# Pairing a minibinder with an exposed strand

How do you hold on to the edge of a protein? An exposed strand offers backbone groups that can hydrogen-bond to a partner, but water serves them well already. Here the strand is largely nonpolar, and beside it lies a helix bearing lysine and arginine, so a binder faces backbone geometry, greasy surface and positive charge in one small area.

Our target is a RING-CH-type domain-containing protein from a Candidatus Rokubacteria bacterium, possibly just one domain of it. Its sequence is: MDAELIRAKIRHKLRTGDLPDRHLLVLAIGPGTGKRCNACDREIYPSDVQCQCDLAVGGGVWFHKTCFALWKRVLRG

We start from this minibinder of 68 residues: SPSRTLTIRVTPTIDENGNLWYILPFTEEEEEEGEEEEDEEEFERKLDKLVEIAVELIEKHIAKKAAQ

In silico complex, binder last:
């Protein structure tokens, strides 16, 4: 999936509140567990690196490593 | 100033399936008032670097398991 398309999805989800707009309490980096990436909406396979973010209010979000990097860049401006 | 402290602890762990994880339990909240701008940039730079290292190590571990 094109990085520009993923950035557009992230911006939309930040506007609707479907992605967090602040730093997390816990970040877990490991192999994919079959979770769906909250940025691109595609599965995170065991052959992928997963970035899992736990939030202060509970709940979590899951990212591919590249989607995580894009999310952080969008938050910076 | 030594009174400014931002800490990111990295904890390696192995799950029940033998998969390697790096856990970074941290907070955005700081003990020192009035210097948040500089701390925020330094914190983000530290976080980015630690994430990059952790991702690389996880990629190597994934590739190693796949080669078995």
């Amino acid at each position: 999936m094109d990085a520009e398309l993923i950035r557009a999805k992230i911006r939309h989800k930040l506007r609707t509140g479907d992605l967090p707009d602040r730093h997390l309490l816990v970040l877990a980096i490991g192999p994919g567990t079959g979770k769906r990436c909250n940025a691109c909406d595609r599965e995170i396979y065991p052959s992928d690196v997963q970035c899992q973010c736990d939030l202060a209010v509970g709940g979590g979000v899951w990212f591919h490593k590249t989607c995580f990097a894009l999310w952080k860049r969008v938050l910076r401006g | 100033s030594p009174s400014r402290t931002l800490t990111i602890r990295v904890t390696p762990t192995i799950d029940e399936n033998g998969n390697l994880w790096y856990i970074l339990p941290f907070t955005e909240e700081e003990e020192e008032e009035g210097e948040e701008e500089e701390d925020e940039e330094e914190f983000e730079r530290k976080l980015d670097k630690l994430v990059e290292i952790a991702v690389e190590l996880i990629e190597k571990h994934i590739a190693k398991k796949a080669a078995q």

All structures and outcomes here are computed, not measured, and real binding may differ.

In the starting model, the binder's second strand runs along the target's strand, with backbone hydrogen bonds from binder Y22, L24 and F26 to target I29, L27 and L25, respectively. The binder's helix lies alongside, covering target I29 and V49 and presenting acidic side chains to target K65, K72 and R76. Each round makes its changes in the best design so far, which we call the parent. Changes always refer to the binder.

## Round 1: E44S and I62F

The predicted effect of E44S with I62F on binding is severely detrimental. In the parent, E44 hydrogen-bonds to target H23 and forms a salt bridge with target K72, while I62 rests against target P31 and S47. Serine gives up charge and reach, and phenylalanine brings a broad, rigid ring. The variant cannot be placed reliably on the target, so we cannot divide the blame, and we keep the parent.

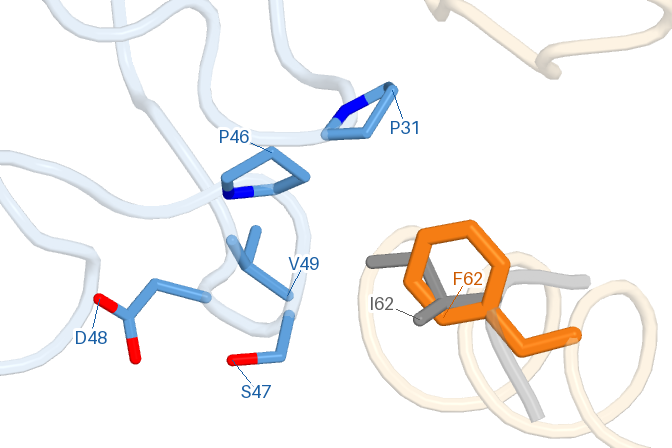
Binder change I62F beside target P31, S47 and V49, with the old side chain in gray, the new one in orange and target residues in blue. In every panel, a dashed line is a polar contact in that particular model; only those that persist from model to model count as bonds in the text.

## Round 2: I23F and L47A

I23F and L47A, when placed in the parent, leave predicted binding about where it was. Phenylalanine lies against target A28 just as isoleucine does. L47 only grazes target K72, so alanine has little to lose. The hydrogen bond from binder E44 to target H23 also disappears without evident cost. Neither change is carried forward.

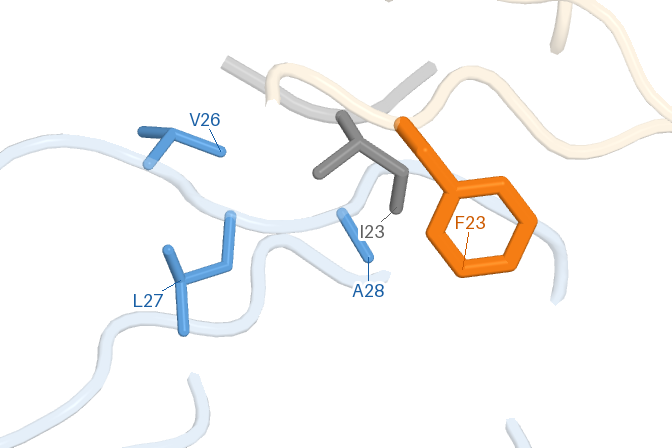
Binder change I23F with target V26, L27 and A28.

## Round 3: T27V and E28N

The variant with T27V and E28N will presumably bind on par with the parent. Replacing the threonine hydroxyl with a methyl lets position 27 brush target L24 as well as L25, and position 28 has no lasting contact either way. These side chains seem too peripheral to matter much, and the parent stays.

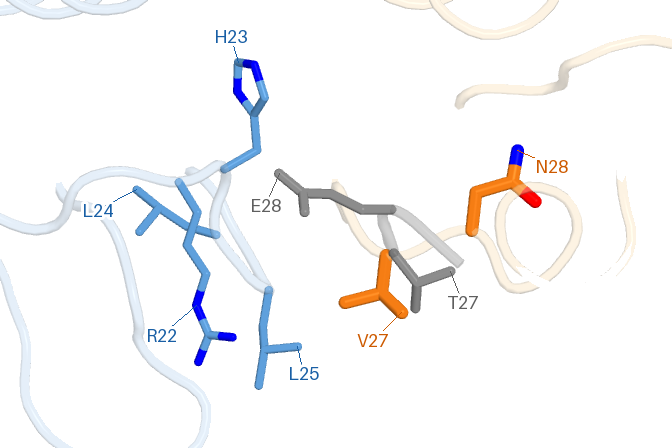
Binder changes T27V and E28N near target H23, L24 and L25.

## Round 4: V55L and I62T

For V55L with I62T, the prediction is a large loss of affinity. V55 sits among target I29, V49 and K65, where the longer leucine may not fit. Threonine shortens the side chain that covers target P31 and adds a hydroxyl. Either could unseat the helix, but no dependable bound structure emerges to tell us. We discard both.

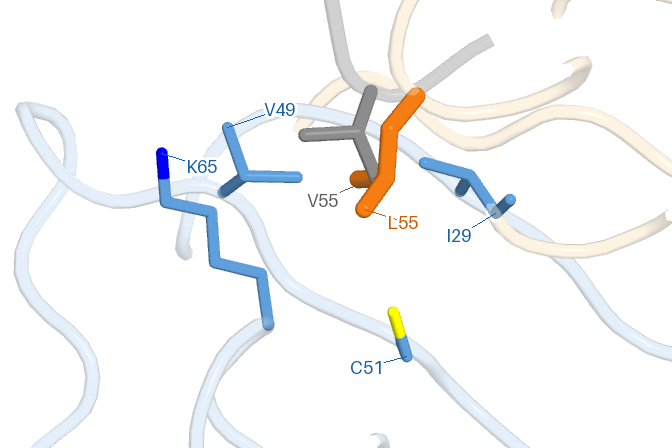
Binder change V55L among target I29, V49, C51 and K65, with the variant laid onto the parent's pose.

## Round 5: L20T and I58F

L20T with I58F probably makes a far worse binder, according to the model. L20 merely skims the target's strand, whereas I58 nestles against target I29, G30 and V49. Glycine lets a neighbor come close to the backbone, and an aromatic ring may be too bulky there. That remains a guess, since the variant's placement is uncertain. The parent stands.

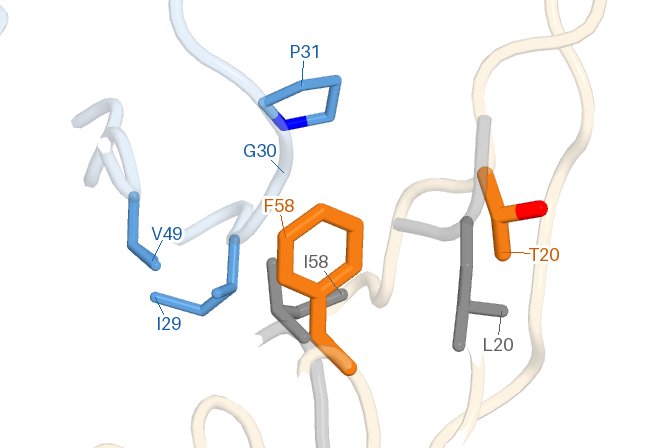
Binder changes I58F and L20T with target I29, G30, P31 and V49.

## Round 6: Y22R and I23T

Where Y22R and I23T are made, predicted affinity falls steeply. In the parent, the backbone of Y22 bonds to target I29 and I23 covers target A28. In the variant, the binder sits differently and neither position keeps hold of the target. Perhaps making these neighbors more polar weakens the packing that supports the strand pairing. We drop the pair.

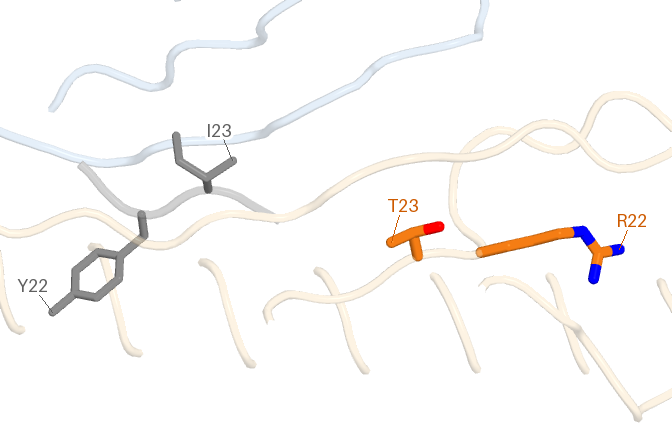
Binder changes Y22R and I23T, with the old binder laid onto the new pose and no target residue close enough to draw.

## Round 7: W21N and I58V

The computed effect of W21N with I58V is strongly unfavorable. The broad ring of W21 spreads over target A28 through P31 and reaches target T33, while the small, polar asparagine hardly meets the strand. Valine at 58 keeps the old contacts and adds target P31. Farther along, binder F26 loses its backbone bond to target L25. The missing tryptophan looks the likelier cause, though it is not tested alone. Neither change stays.

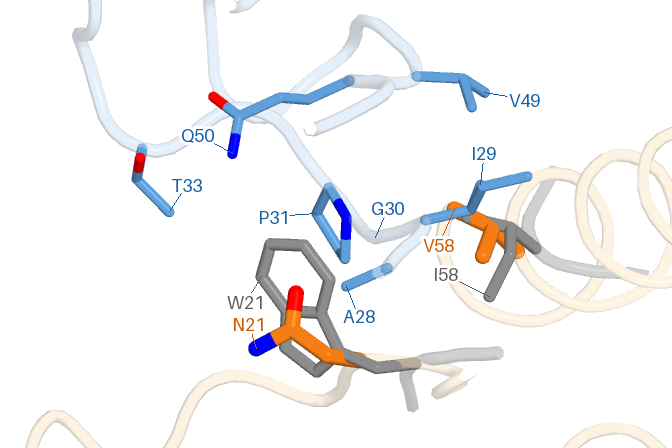
Binder changes I58V and W21N with target A28 through P31, T33 and V49.

## Round 8: L20E and V51A

Put into the parent, L20E and V51A shift predicted binding sharply for the worse. V51 lies against target I29 and F68, and alanine could leave a gap there. Glutamate puts a charge where leucine lightly meets the uncharged target stretch from I29 to P31. Without a trustworthy structure, both explanations remain open, and we return to the parent.

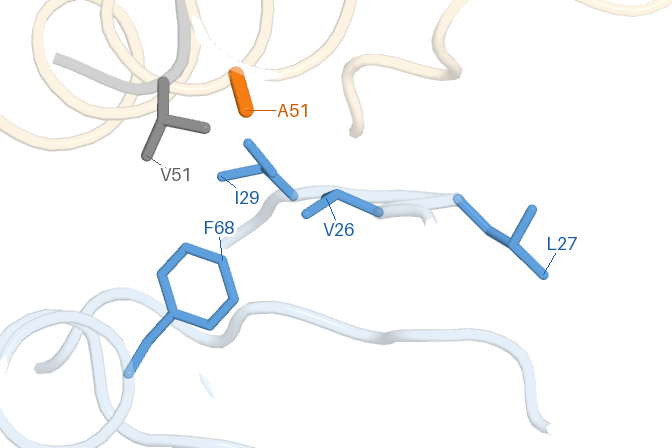
Binder change V51A with target V26, L27, I29 and F68.

## Round 9: N19K and E44W

The variant with N19K and E44W is expected to bind more weakly than the parent. Lysine keeps the contact with target P31, although binder W21 loses its own. Tryptophan at 44 lies against target K72, L75 and R76, giving up the salt bridge to K72 and the hydrogen bond to target H23. The new packing apparently does not repay the combined losses, and we keep neither change.

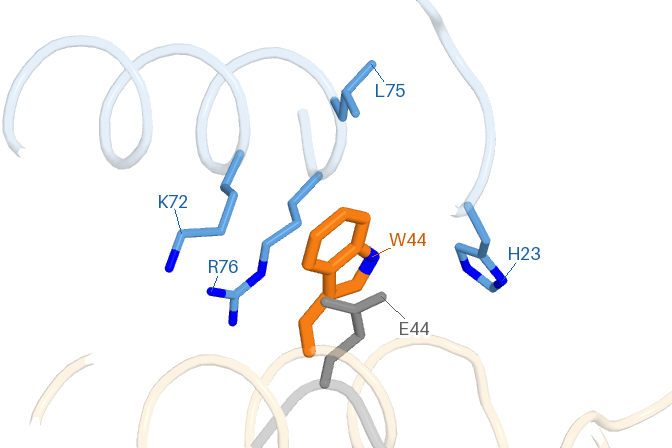
Binder change E44W with target H23, K72, L75 and R76.

## Round 10: N19W and D48E

N19W with D48E leads to a heavy loss in predicted affinity. N19 rests on target P31, and D48 forms salt bridges with target K72 and R76. Tryptophan demands much more room, while glutamate keeps the charge but carries it one carbon farther out. Either could spoil the fit, but the model finds no convincing arrangement to inspect. The parent remains.

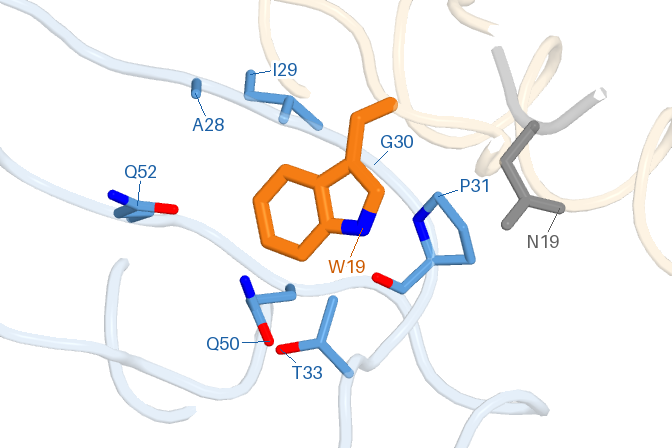
Binder change N19W near target G30, P31 and T33, with the variant laid onto the parent's pose.

## Round 11: E28D and A54S

The model marks E28D with A54S as probably neutral. Position 28 still has no settled partner, and serine, nearly as small as alanine, keeps the same glancing contact with target I29. Binder E44 stops packing against target H23, and binder V51 against target F68, at no apparent cost. We do not adopt the pair.

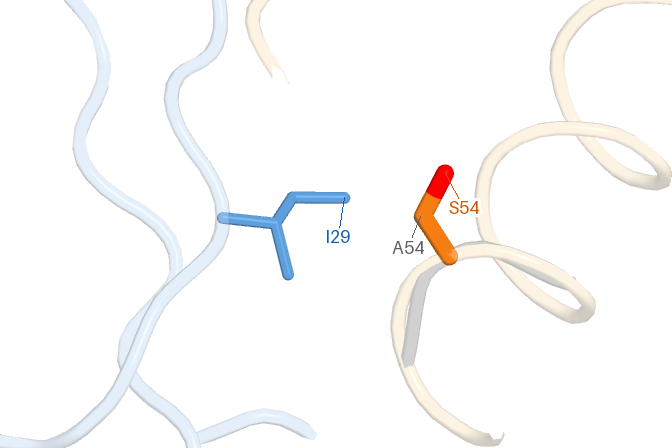
Binder change A54S beside target I29.

## Round 12: Y22W and F26W

With Y22W and F26W in place, modelled affinity drops a long way. Position 22 keeps its backbone bond to target I29. Position 26 now leans on target L25 but loses its backbone bond to that residue, along with its packing against target H23 and L24. This suggests that the larger ring pries open one end of the strand pairing, though W22 may contribute. Both are set aside.

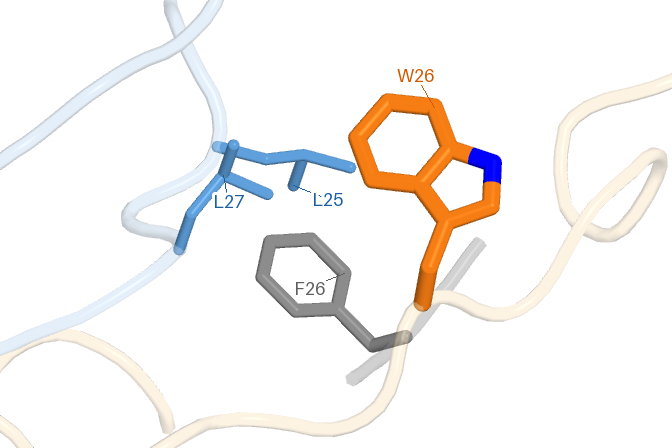
Binder change F26W with target L25 and L27, the old binder laid onto the new pose.

## Round 13: V55D and E59W

The expected effect of V55D with E59W is neutral. Tryptophan at 59 abandons target V49 and the salt bridge to target K65. But look at position 55: aspartate leaves target I29, stays against target V49, and forms its own salt bridge to K65. One change may be compensating for the other, so we cannot assume that either is harmless alone. The parent is unchanged.

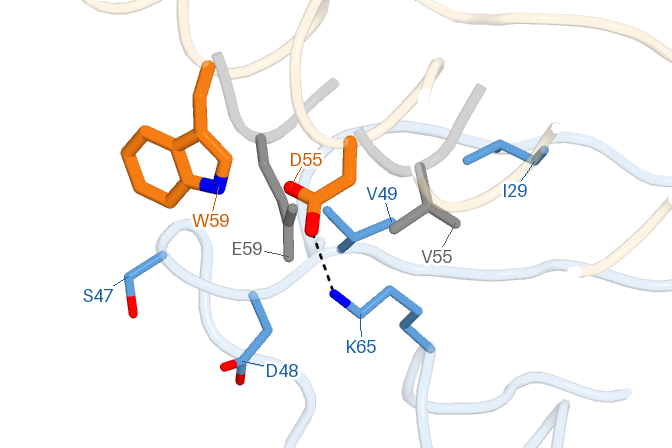
Binder changes V55D and E59W with target I29, V49 and K65.

## Round 14: I23V and E44N

I23V and E44N, introduced together, leave computed binding much as it was. Valine only brushes target V26, L27 and A28, and asparagine loses the glutamate's contacts with target H23 and K72. So the charge at 44 looks dispensable, which turns suspicion toward I62F in round 1, and toward N19K or the tryptophan's bulk in round 9. We stay with the parent.

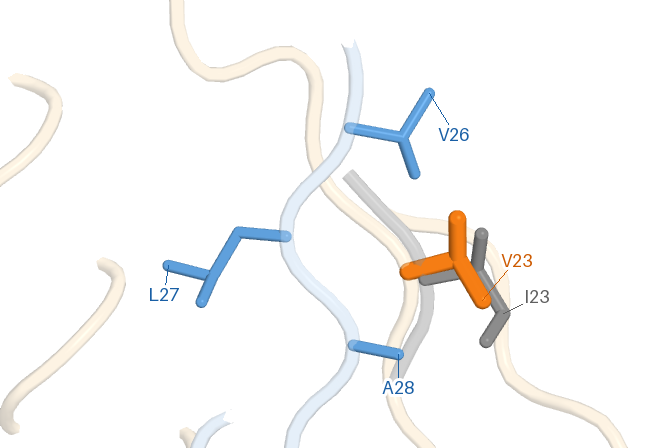
Binder change I23V with target V26, L27 and A28.

## Round 15: Y22I and F26L

The variant with Y22I and F26L is predicted to bind more strongly than the parent. The backbone bonds to target I29 and L25 both survive. Where phenylalanine lies against target H23 and L24, leucine reaches target L24, V26, L27 and C53. The binder's own L24 now packs against target L27, while binder E44 lets go of target H23.

Leucine plausibly settles into this nonpolar patch better than a flat ring does, which agrees with round 12, and the beta-branched isoleucine generally favors strands. We cannot separate their contributions. Both go forward in the new parent.

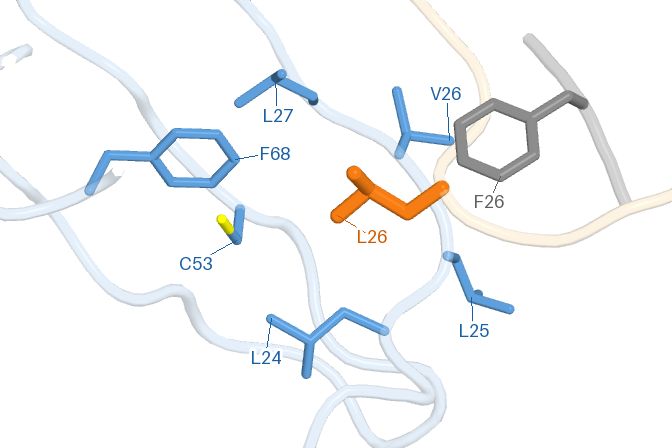
Binder change F26L with target L24 through L27, C53 and F68, the old binder laid onto the new pose.

## Round 16: V51T and I58V

For V51T with I58V, predicted affinity comes out about level with the new parent. Threonine, similar in shape to valine, trades target I29 and F68 for target L27. Valine at 58 still covers target I29, G30 and V49, and binder I62 now meets V49 too. This tolerance strengthens the case against W21N in round 7. Neither change is retained.

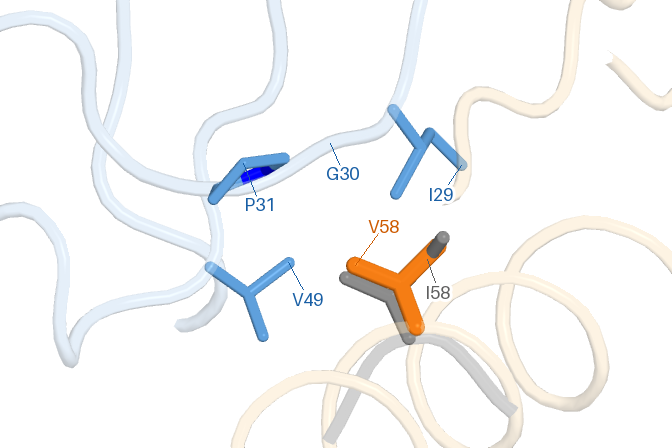
Binder change I58V with target I29, G30, P31 and V49.

## Round 17: L24F and P25D

L24F with P25D probably gives a better binder, by the model's estimate. Position 24 keeps its backbone bond and packing with target L27, and the ring extends to target I29 as well. Aspartate at 25 only grazes target L25 and V26, but replacing proline restores a backbone NH and may relax the strand. Binder L26 meanwhile gives up target V26 and L27. Wider nonpolar cover at 24, a more regular strand, or both could explain the gain. This variant becomes the parent.

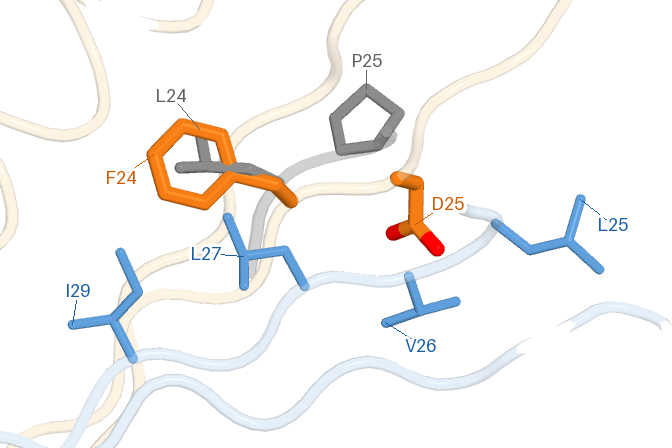
Binder changes L24F and P25D with target L25, V26, L27 and I29.

## Round 18: E30P and K64A

Where E30P and K64A are made, predicted affinity is preserved. Position 30 is in a loop, where proline is often tolerated, and position 64 is in the helix, which suits alanine. Neither engages the target before or after. Binder E44 loses a salt bridge to target R76 without a clear penalty, and we keep the parent.

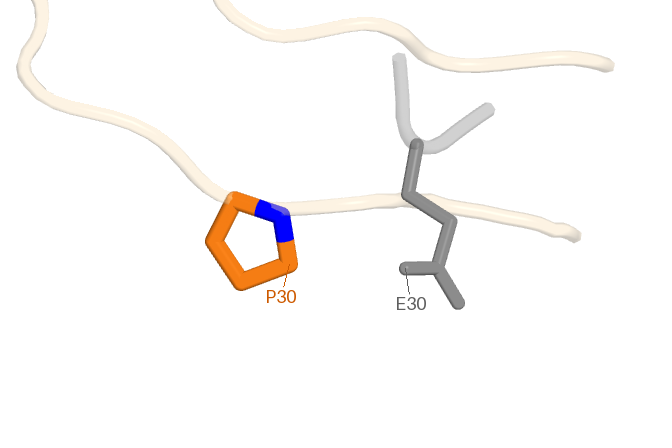
Binder change E30P, with the old binder laid onto the new pose and no target residue within drawing range.

## The design with Y22I, L24F, P25D and F26L

The best design overall comes from round 17. It has a confidently modelled interface and is predicted to bind better than our starting point. Its sequence is: SPSRTLTIRVTPTIDENGNLWIIFDLTEEEEEEGEEEEDEEEFERKLDKLVEIAVELIEKHIAKKAAQ

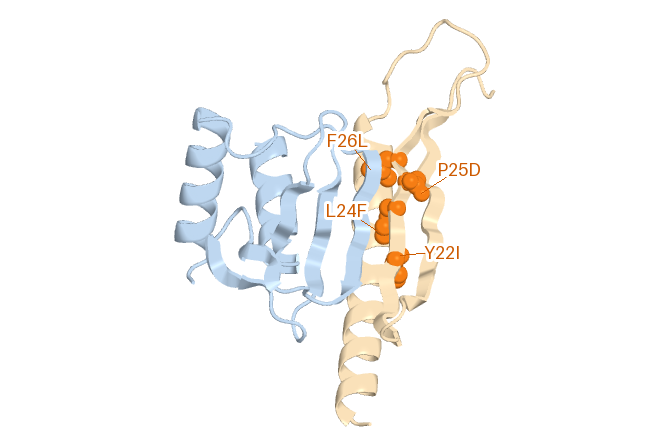
The whole final complex, with the target pale blue, the binder pale orange and the side chains changed by Y22I, L24F, P25D and F26L as orange spheres.

So what does this target want? The predictions favor a binder strand whose backbone at 22, 24 and 26 pairs with target I29, L27 and L25. They favor isoleucine at 22 together with leucine at 26, phenylalanine at 24 together with aspartate in place of proline at 25, and a broad tryptophan at 21 over target G30 and P31. Binder position 23 accepts nonpolar side chains of several sizes.

On the binder's helix, they favor compact, branched side chains at 51, 55, 58 and 62, covering target I29, V49 and P31. An acid near target K65 appears workable from either binder position 59 or 55. Binder D48 stays paired with target K72 and R76, while the charge at 44 seems optional.

As for what to avoid, every warning comes from paired changes and is therefore an inference. The predictions argue against tryptophan at binder position 26, a small polar residue at 21, polar replacements at 22 and 23 together, and extra bulk at 55, 58 or 62. Trimming 51 to alanine or 62 to threonine is also suspect, as are the replacements tried at 19, 20 and 48. Above all, they favor keeping the strands paired and sizing each nonpolar side chain to the space beside it.